# Fitting a nanobody around a helical arginine

An arginine stands on one of the target's helices, offering both a long side chain to lean against and a positive charge to pair with. The target is a bacterial protein listed under the name of a sugar nucleotide, dTDP-3-amino-3,4,6-trideoxy-alpha-D-glucopyranose, and the binder is a nanobody (VHH).

Target sequence: MHKPHTQVSAPSPWIQRWSHLIPSGTSVLDVACGSGRHLEWFARLGCKVTGVDRDLSGARQLVPLARLIEADIENGPWPLARDGASEPEMFDAVVVTNYLWRPLMGTLLASLAPGGVLLYETFAAGNETVGRPARPDFLLKNGELLDMCKDLHIVAYENGFVDQPDRFVQRIAALRNFTPSAHSDAPARYAL

Starting nanobody: QVQLVESGGGLVQPGGSLRLSCVASGFTSSSNIRVVMGWFRQAPGKEREGLSRILVSDPGVTSYSDSVKGRFTISRDNAKNTVYLQMNSLKPEDTAVYYCARTDFDVGVPELNDYWGQGTQVTVSS

Computed backbone of the complex, before any changes:
């Protein structure tokens, strides 16, 4: 019996761990989405998924329900601008894994809708001692994701070493706060 | 025992219509489980292709692949635990085995669990 089930590379454990923060039916942007492993993950959760990458050949096959934008985001304008505005289109979640282009960080933050979730994981300083990437331009500096997200509500942050394979990583889960209601003094309860 | 059973396949002429049904049984509901159902197909010698998904908690939330958008409609009857695929304007390239799928996301243990039906054959030919 065929199982007509997608042959998905495993999503990052970090993305899986914090996916409950992102409601089904909401919009998710995967930046530098590659083959689409996280697009497929969130599509299976019932999210409306959008991916941006220079090479979408894998993602087109893996995630036929995704909106896919082919773009070189380091050498051109941000491809997801709102019509008639300088502001980017907003998403209920923005996901970035294994990608670092510091000039884009402001755009990534501006792409969060109110209450939106940023999930970001990539290589950090020290990785040059164990593998690739090794160039400083591709490695987060100590605390850099905390600095990026200083105005967000930080739910979780890791900055350290993992094995299998050996790598130094930083990873963060953070939310853009809603505008407080005049009738609500209770703090939000972001489940761990 | 959990089960998904497809029906409604068959032979149809180009330009025709079919309605597939998928009956789910044996699943327990829980407030911690988010459920998405969908339709997939596999033609001989080709990879599986996702066609449509529907959010069980809000059946107005649907999505479609470009290959079927405008021709196929997914819907759900919660009272019968049944998901439908209305297929209109059928073409020979729609010939495939059609599978119902269910994906459960347990928010307490963040992992996805997939369930598949056995499939129903759709053949579009003169």
């Amino acid at each position: 019996m065929h199982k007509p089930h997608t042959q998905v590379s495993a999503p990052s454990p970090w993305i899986q761990r914090w996916s409950h923060l992102i409601p089904s039916g909401t919009s998710v942007l995967d930046v530098a989405c590659g083959s689409g492993r996280h697009l497929e993950w969130f599509a299976r959760l019932g999210c409306k998924v959008t991916g941006v990458d220079r090479d979408l050949s894998g993602a087109r096959q893996l995630v036929p329900l995704a909106r896919l934008i082919e773009a070189d985001i380091e050498n051109g304008p941000w491809p997801l601008a709102r019509d008639g505005a300088s502001e980017p289109e907003m998403f209920d979640a923005v996901v970035v894994t294994n990608y670092l282009w510091r000039p884009l960080m402001g755009t990534l933050l501006a792409s969060l809708a109110p209450g939106g979730v940023l999930l970001y994981e990539t290589f950090a300083a020290g990785n040059e001692t164990v593998g690739r990437p090794a160039r400083p331009d591709f490695l987060l500096k100590n605390g850099e994701l905390l600095d990026m997200c200083k105005d967000l509500h930080i739910v979780a942050y890791e900055n350290g070493f993992v094995d299998q394979p050996d790598r130094f990583v930083q990873r963060i889960a953070a939310l853009r706060n809603f505008t407080p209601s005049a009738h609500s003094d209770a703090p939000a309860r972001y489940a761990l | 025992q959990v089960q998904l059973v497809e029906s409604g396949g068959g032979l149809v002429q180009p330009g025709g219509s079919l309605r597939l049904s998928c009956v789910a049984s044996g699943f327990t509901s829980s407030s911690n489980i988010r459920v998405v159902m969908g339709w997939f197909r596999q033609a001989p010698g080709k990879e599986r292709e996702g066609l449509s998904r529907i959010l069980v908690s809000d059946p107005g939330v649907t999505s479609y692949s470009d290959s079927v958008k405008g021709r196929f409609t997914i819907s759900r009857d919660n009272a019968k635990n049944t998901v439908y695929l209305q297929m209109n304007s059928l073409k020979p390239e729609d010939t495939a085995v059609y599978y119902c799928a269910r994906t459960d996301f347990d928010v307490g243990v963040p992992e996805l669990n997939d369930y598949w039906g056995q499939g129903t054959q759709v053949t579009v030919s003169s």

All structures and outcomes here are computed, so statements about binding describe predicted interface quality, untested by experiment. Residues are numbered sequentially along each chain, with no antibody numbering scheme. Each round mutates the incumbent, the best nanobody so far.

## CDR3 and its neighbours along the target's helices

Round 1 makes P110I + N113S in CDR3, where Pro110 rests against the target's Gln16 and Arg17, and Asn113 has no lasting target contact. What does the pair do?

It comes out ahead in the prediction, and both mutations enter the incumbent. Ile110 keeps Arg17 and trades Gln16 for the target's His20, while Ser113 stays clear of the interface. A branched hydrocarbon may cover the histidine ring better than proline can, though neither mutation is tested alone.

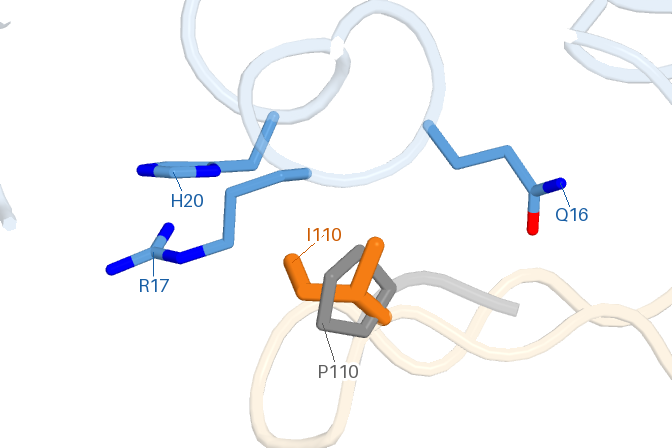
P110I is shown with the old side chain in gray, the new one in orange, and target Gln16, Arg17 and His20 in blue. Here and below, any dashes link polar atoms that lie close in one sampled model; some don't hold up in repeat predictions, and the text doesn't count them.

The binder's Val61, in CDR2, grazes target Gly25 and Gly46, while its Val107 lies against target His20. How does V61D + V107T fare in round 2?

The variant falls far behind in the prediction and is dropped. It has no reliable placement on the target, so its contacts are unknown. Both mutations make a greasy side chain polar, which may raise the cost of shedding water, but their effects cannot be separated.

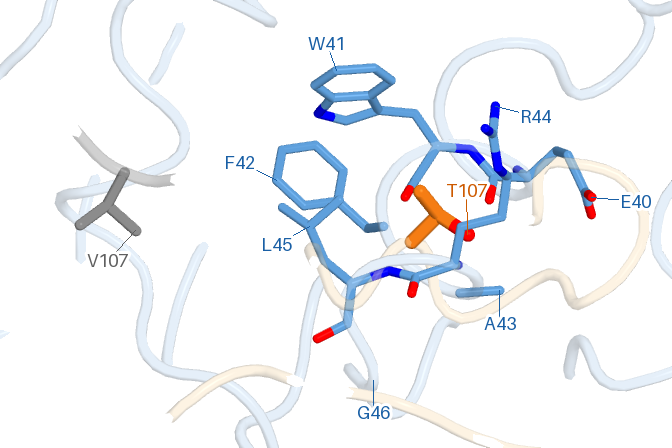
V107T is laid onto the earlier pose, with target residues Glu40 through Gly46 drawn.

Asp114 of CDR3 forms a salt bridge with the target's helical arginine, Arg44. What follows from D114N in round 3?

Binding is predicted to be much weaker, and Asp114 stays. No dependable complex emerges. Asparagine has nearly the shape of aspartate without its charge, which suggests that Arg44 needs a negative partner.

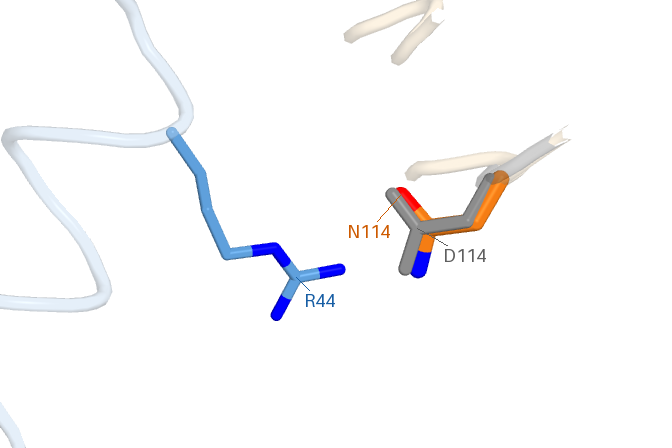
D114N is overlaid on the earlier pose beside target Arg44.

Round 4 brings V107E to the valine that leans on target His20. How does the interface take a glutamate?

The mutation is predicted to be harmless but no real gain, so the incumbent keeps valine. Glu107 only brushes His20. The binder's Arg34 loses its hydrogen bond to the His20 backbone, gains one to the backbone of target Leu45 and touches target Ser24, while binder Ser63 meets target Leu65. These gains may offset the losses.

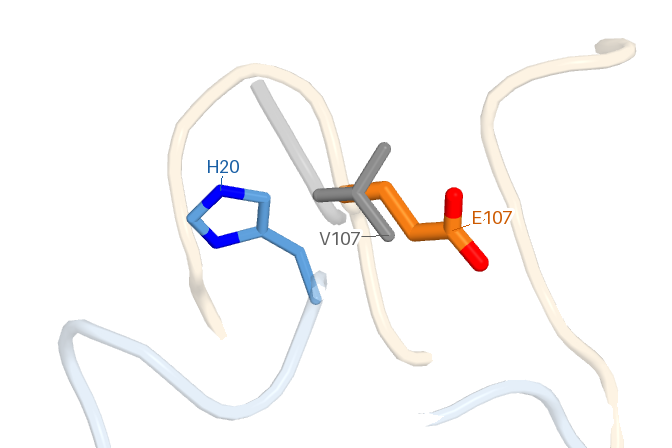
V107E is shown with target His20.

Thr103 of CDR3 sits against target Arg44. Where does T103Q leave the design in round 5?

It ends up far behind in the prediction, without a trustworthy pose, and threonine remains. Glutamine is longer and more flexible, and may fit poorly beside the arginine while bringing no charge to compensate.

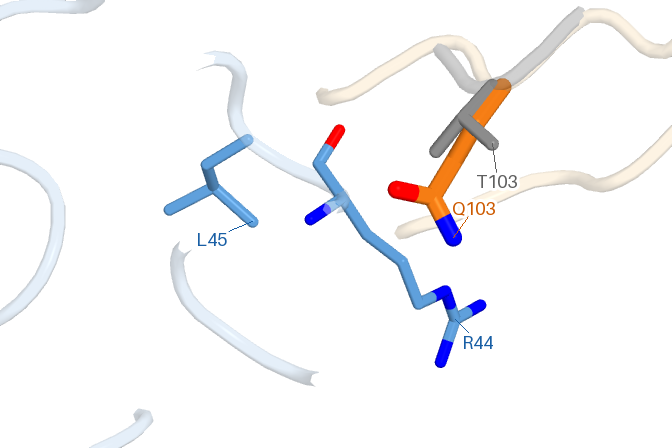
T103Q is superimposed on the earlier pose with target Arg44 and Leu45.

Round 6 tries V56A + V107E, changing a CDR2 valine with no persistent target contact and the CDR3 valine on target His20. What is the result?

The prediction is about level, and neither mutation is carried forward. Ala56 makes no regular contact, and this time Glu107 does rest on His20. Binder Phe105 loses target Ser19 and His20, while binder Arg34 picks up target Pro23. Glutamate's hydrocarbon stem can perhaps stand in for valine.

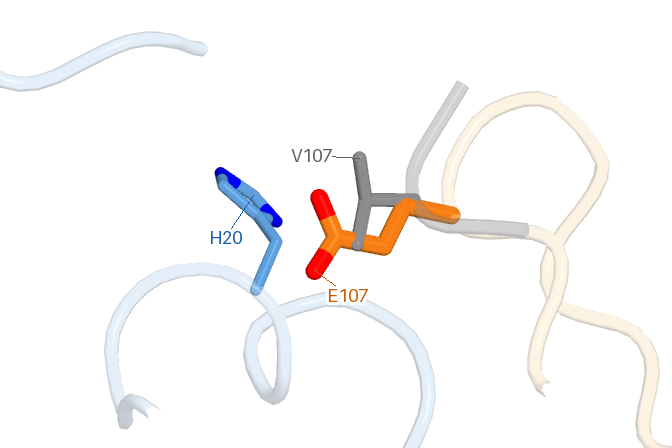
The V107E mutation of this pair appears beside target His20.

The ring of Phe105 in CDR3 spans target Ser19, His20 and Leu45. What happens with F105M in round 7?

The variant is predicted to bind far more weakly, so phenylalanine is retained. Met105 reaches only Leu45. Other binder residues also lose target contacts: Arg53 with Arg44, Val107 with His20, and Ile110 with Arg17. A broad, rigid ring probably braces this region in a way that a flexible chain cannot.

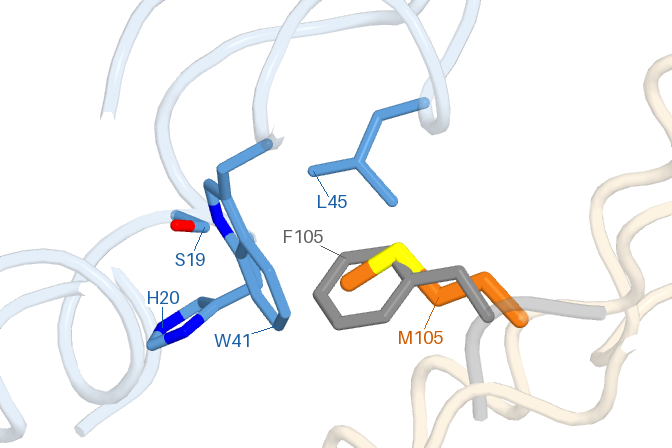
F105M is shown among target Ser19, His20, Trp41 and Leu45.

## CDR1 and the backbone at His20 and Ile22

Arg34 of CDR1 hydrogen-bonds to the backbone of target His20 and Ile22. What does R34G do in round 8?

It is predicted to be very harmful and is discarded. The nanobody finds no convincing position, plausibly because glycine has no side chain to make those bonds and also loosens the loop.

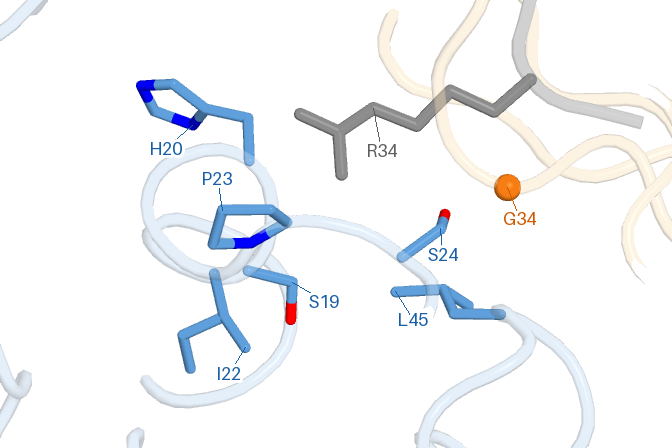
R34G is laid onto the earlier pose near target His20, Ile22 and their neighbours.

Round 9 makes R34E + L55I, replacing that same arginine and the CDR2 leucine that touches target Ser24. How does this compare with the incumbent?

Predicted binding is much weaker, and neither mutation is kept. The pose is uncertain, but glutamate cannot donate hydrogen bonds to backbone carbonyls, which could explain the loss. The share due to L55I is unknown.

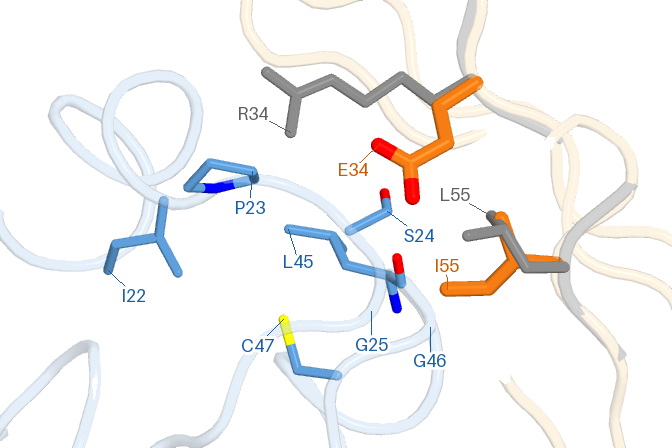
R34E + L55I is overlaid on the earlier pose, with target Ile22 through Gly25 and Leu45 through Cys47.

In round 10, R34L puts a hydrophobic side chain where arginine bonds to the target's backbone. Which way does the prediction go?

The variant comes out far behind, leaving the incumbent unchanged. No reliable arrangement is found. Leucine supplies bulk but no side-chain hydrogen bonds, so filling space here appears insufficient.

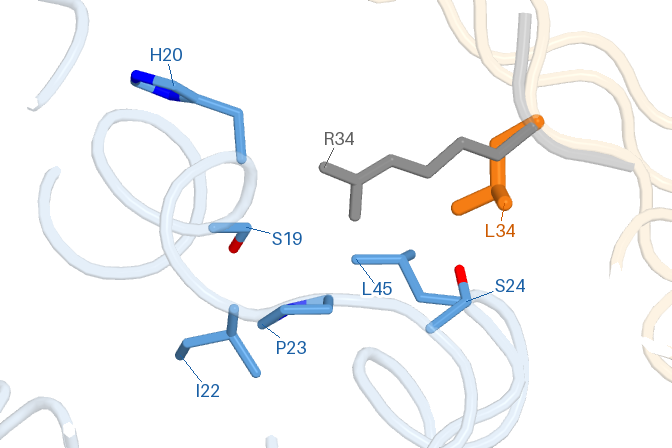
R34L is placed on the earlier pose among target residues including His20, Ile22 and Leu45.

## CDR3 opposite Arg44 and His20

Round 11 applies T103D to the threonine lying against target Arg44. What is the effect of aspartate here?

The design is predicted to bind more tightly and becomes the incumbent. Asp103 still lies against Arg44 and now forms a salt bridge with it, while binder Asp114 gives up its own. Binder Val36 trades target Gly46 for Arg44, and binder Val61 settles onto target Gly25. Unlike glutamine, aspartate is short and negative, which probably lets it fit the space and complement the arginine.

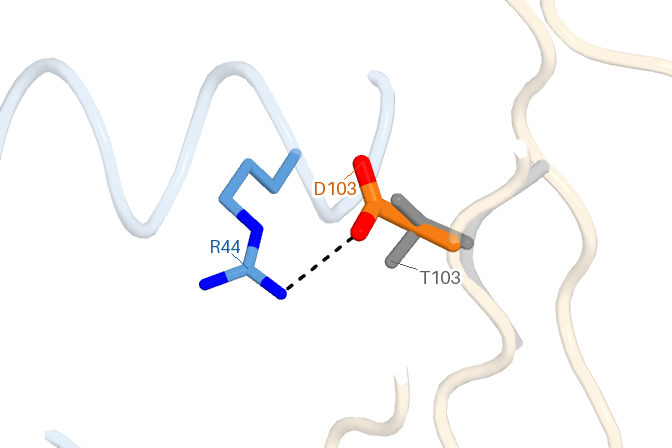
T103D is shown with target Arg44.

With Asp103 in place, binder Val107 still touches target His20. How does V107R turn out in round 12?

It is predicted to be strongly harmful, and valine stays. The nanobody shifts, leaving Arg107 skimming target Asn98, and binder Arg34 loses its bond to the His20 backbone. Since glutamate is tolerated here in the previous incumbent, the trouble may be arginine's greater length or its positive charge near target Arg17.

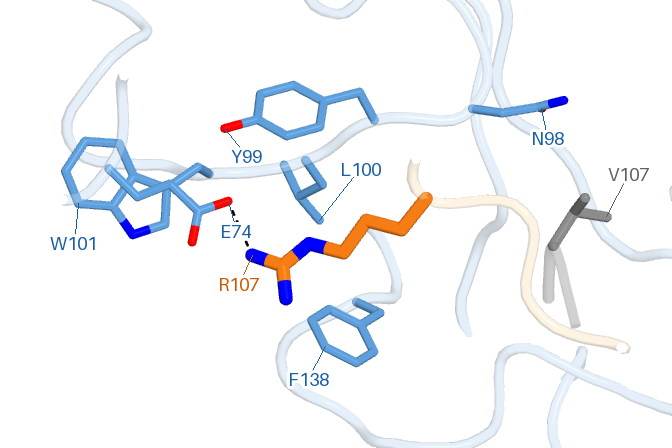
V107R is shown with the old binder laid onto the new pose, near target Glu74, Asn98 through Trp101, and Phe138.

## The CDR1 side of the interface

Round 13 makes R34L in the Asp103 incumbent, whose Arg34 still bonds to the backbone of target His20 and Ile22. How does leucine fare in this setting?

Again the prediction puts it far behind, with no credible pose, and it is set aside. The salt bridge from Asp103 apparently cannot make up for the missing arginine.

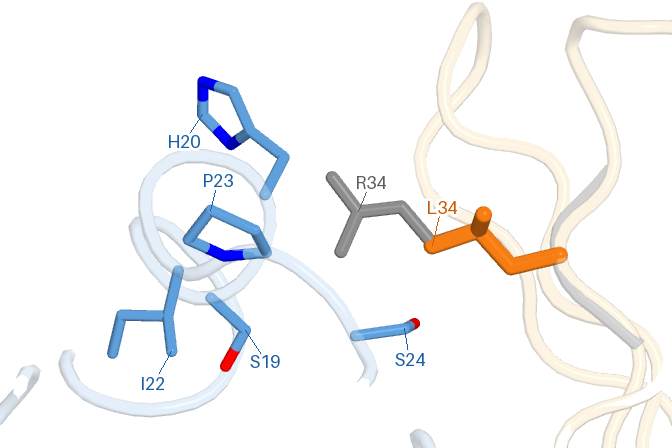
R34L is superimposed on the earlier pose with target Ser19, His20 and Ile22 through Ser24.

What about R34G in round 14, which removes the backbone-bonding side chain from the same incumbent?

This variant is also predicted to bind far more weakly, and the incumbent stands. Its placement is unresolved, consistent with Arg34 helping to position the nanobody in either background.

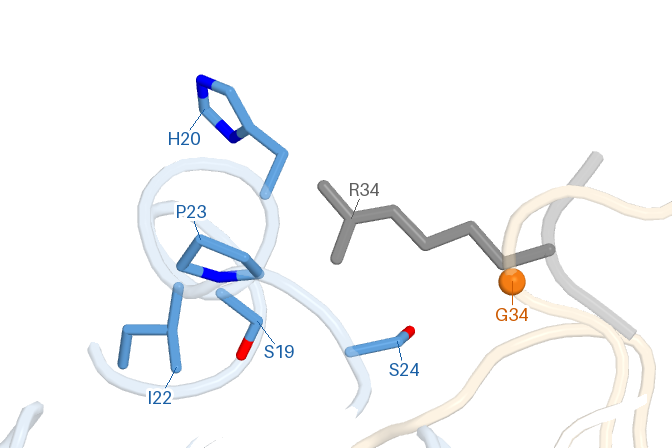
R34G is overlaid on the earlier pose with target Ser19, His20 and Ile22 through Ser24.

Round 15 introduces R34Y, offering a ring and a hydroxyl where arginine meets the backbone of target His20 and Ile22. What comes of it?

Tyrosine is predicted to be very harmful and is not adopted. No well-defined complex results. Its hydroxyl can donate a hydrogen bond, but the rigid, neutral side chain probably cannot match arginine's reach and charge.

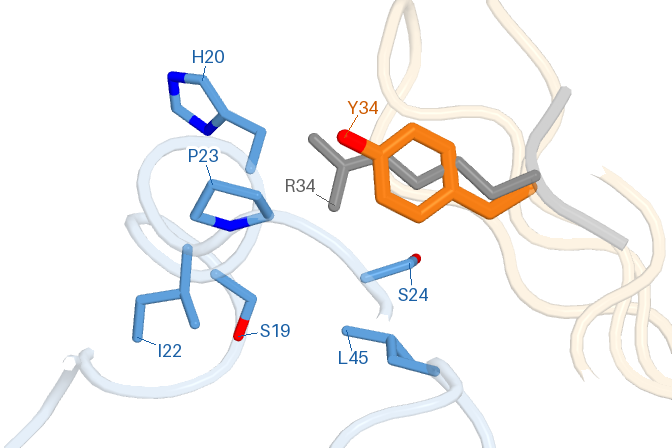
R34Y is laid onto the earlier pose among target residues including His20, Ile22 and Leu45.

## The interface as a whole

The best design is the incumbent from round 11, carrying P110I + N113S + T103D. It comes out far ahead of the starting nanobody in the prediction, with a confidently modelled interface.

Final nanobody: QVQLVESGGGLVQPGGSLRLSCVASGFTSSSNIRVVMGWFRQAPGKEREGLSRILVSDPGVTSYSDSVKGRFTISRDNAKNTVYLQMNSLKPEDTAVYYCARDDFDVGVIELSDYWGQGTQVTVSS

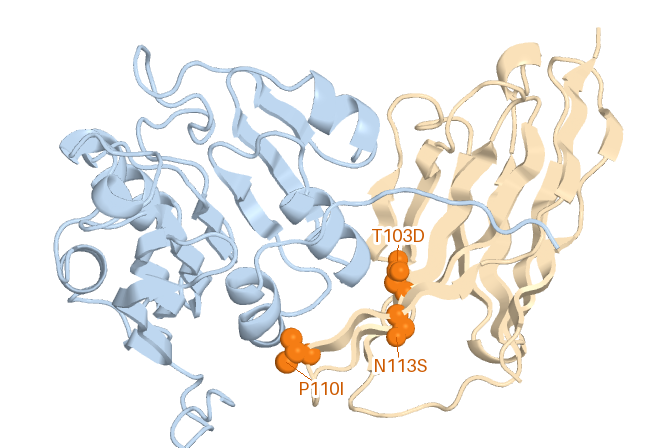
The whole final complex shows the target in pale blue, the binder in pale orange, and side chains that differ from the start as orange spheres.

The predictions favor a binder with arginine at position 34, bonding to the target's backbone, and an acidic partner for target Arg44, best supplied here by aspartate at 103. Around these they favor hydrophobic cover: binder Phe105 across target Ser19, His20, Trp41 and Leu45, and binder Ile110 on Arg17 and His20, although the isoleucine is only tested together with Ser113. Binder position 107 accepts valine or glutamate. The binder's Arg53, paired with target Glu40, and its Leu112, against target Trp41, Arg44 and Leu45, also line the interface but are never varied.

The predictions argue against glycine, leucine or tyrosine at 34, glutamine at 103, methionine at 105 and arginine at 107, and against the pairs R34E + L55I and V61D + V107T. They also disfavor neutralizing the binder's aspartate when it is the only salt-bridge partner of target Arg44.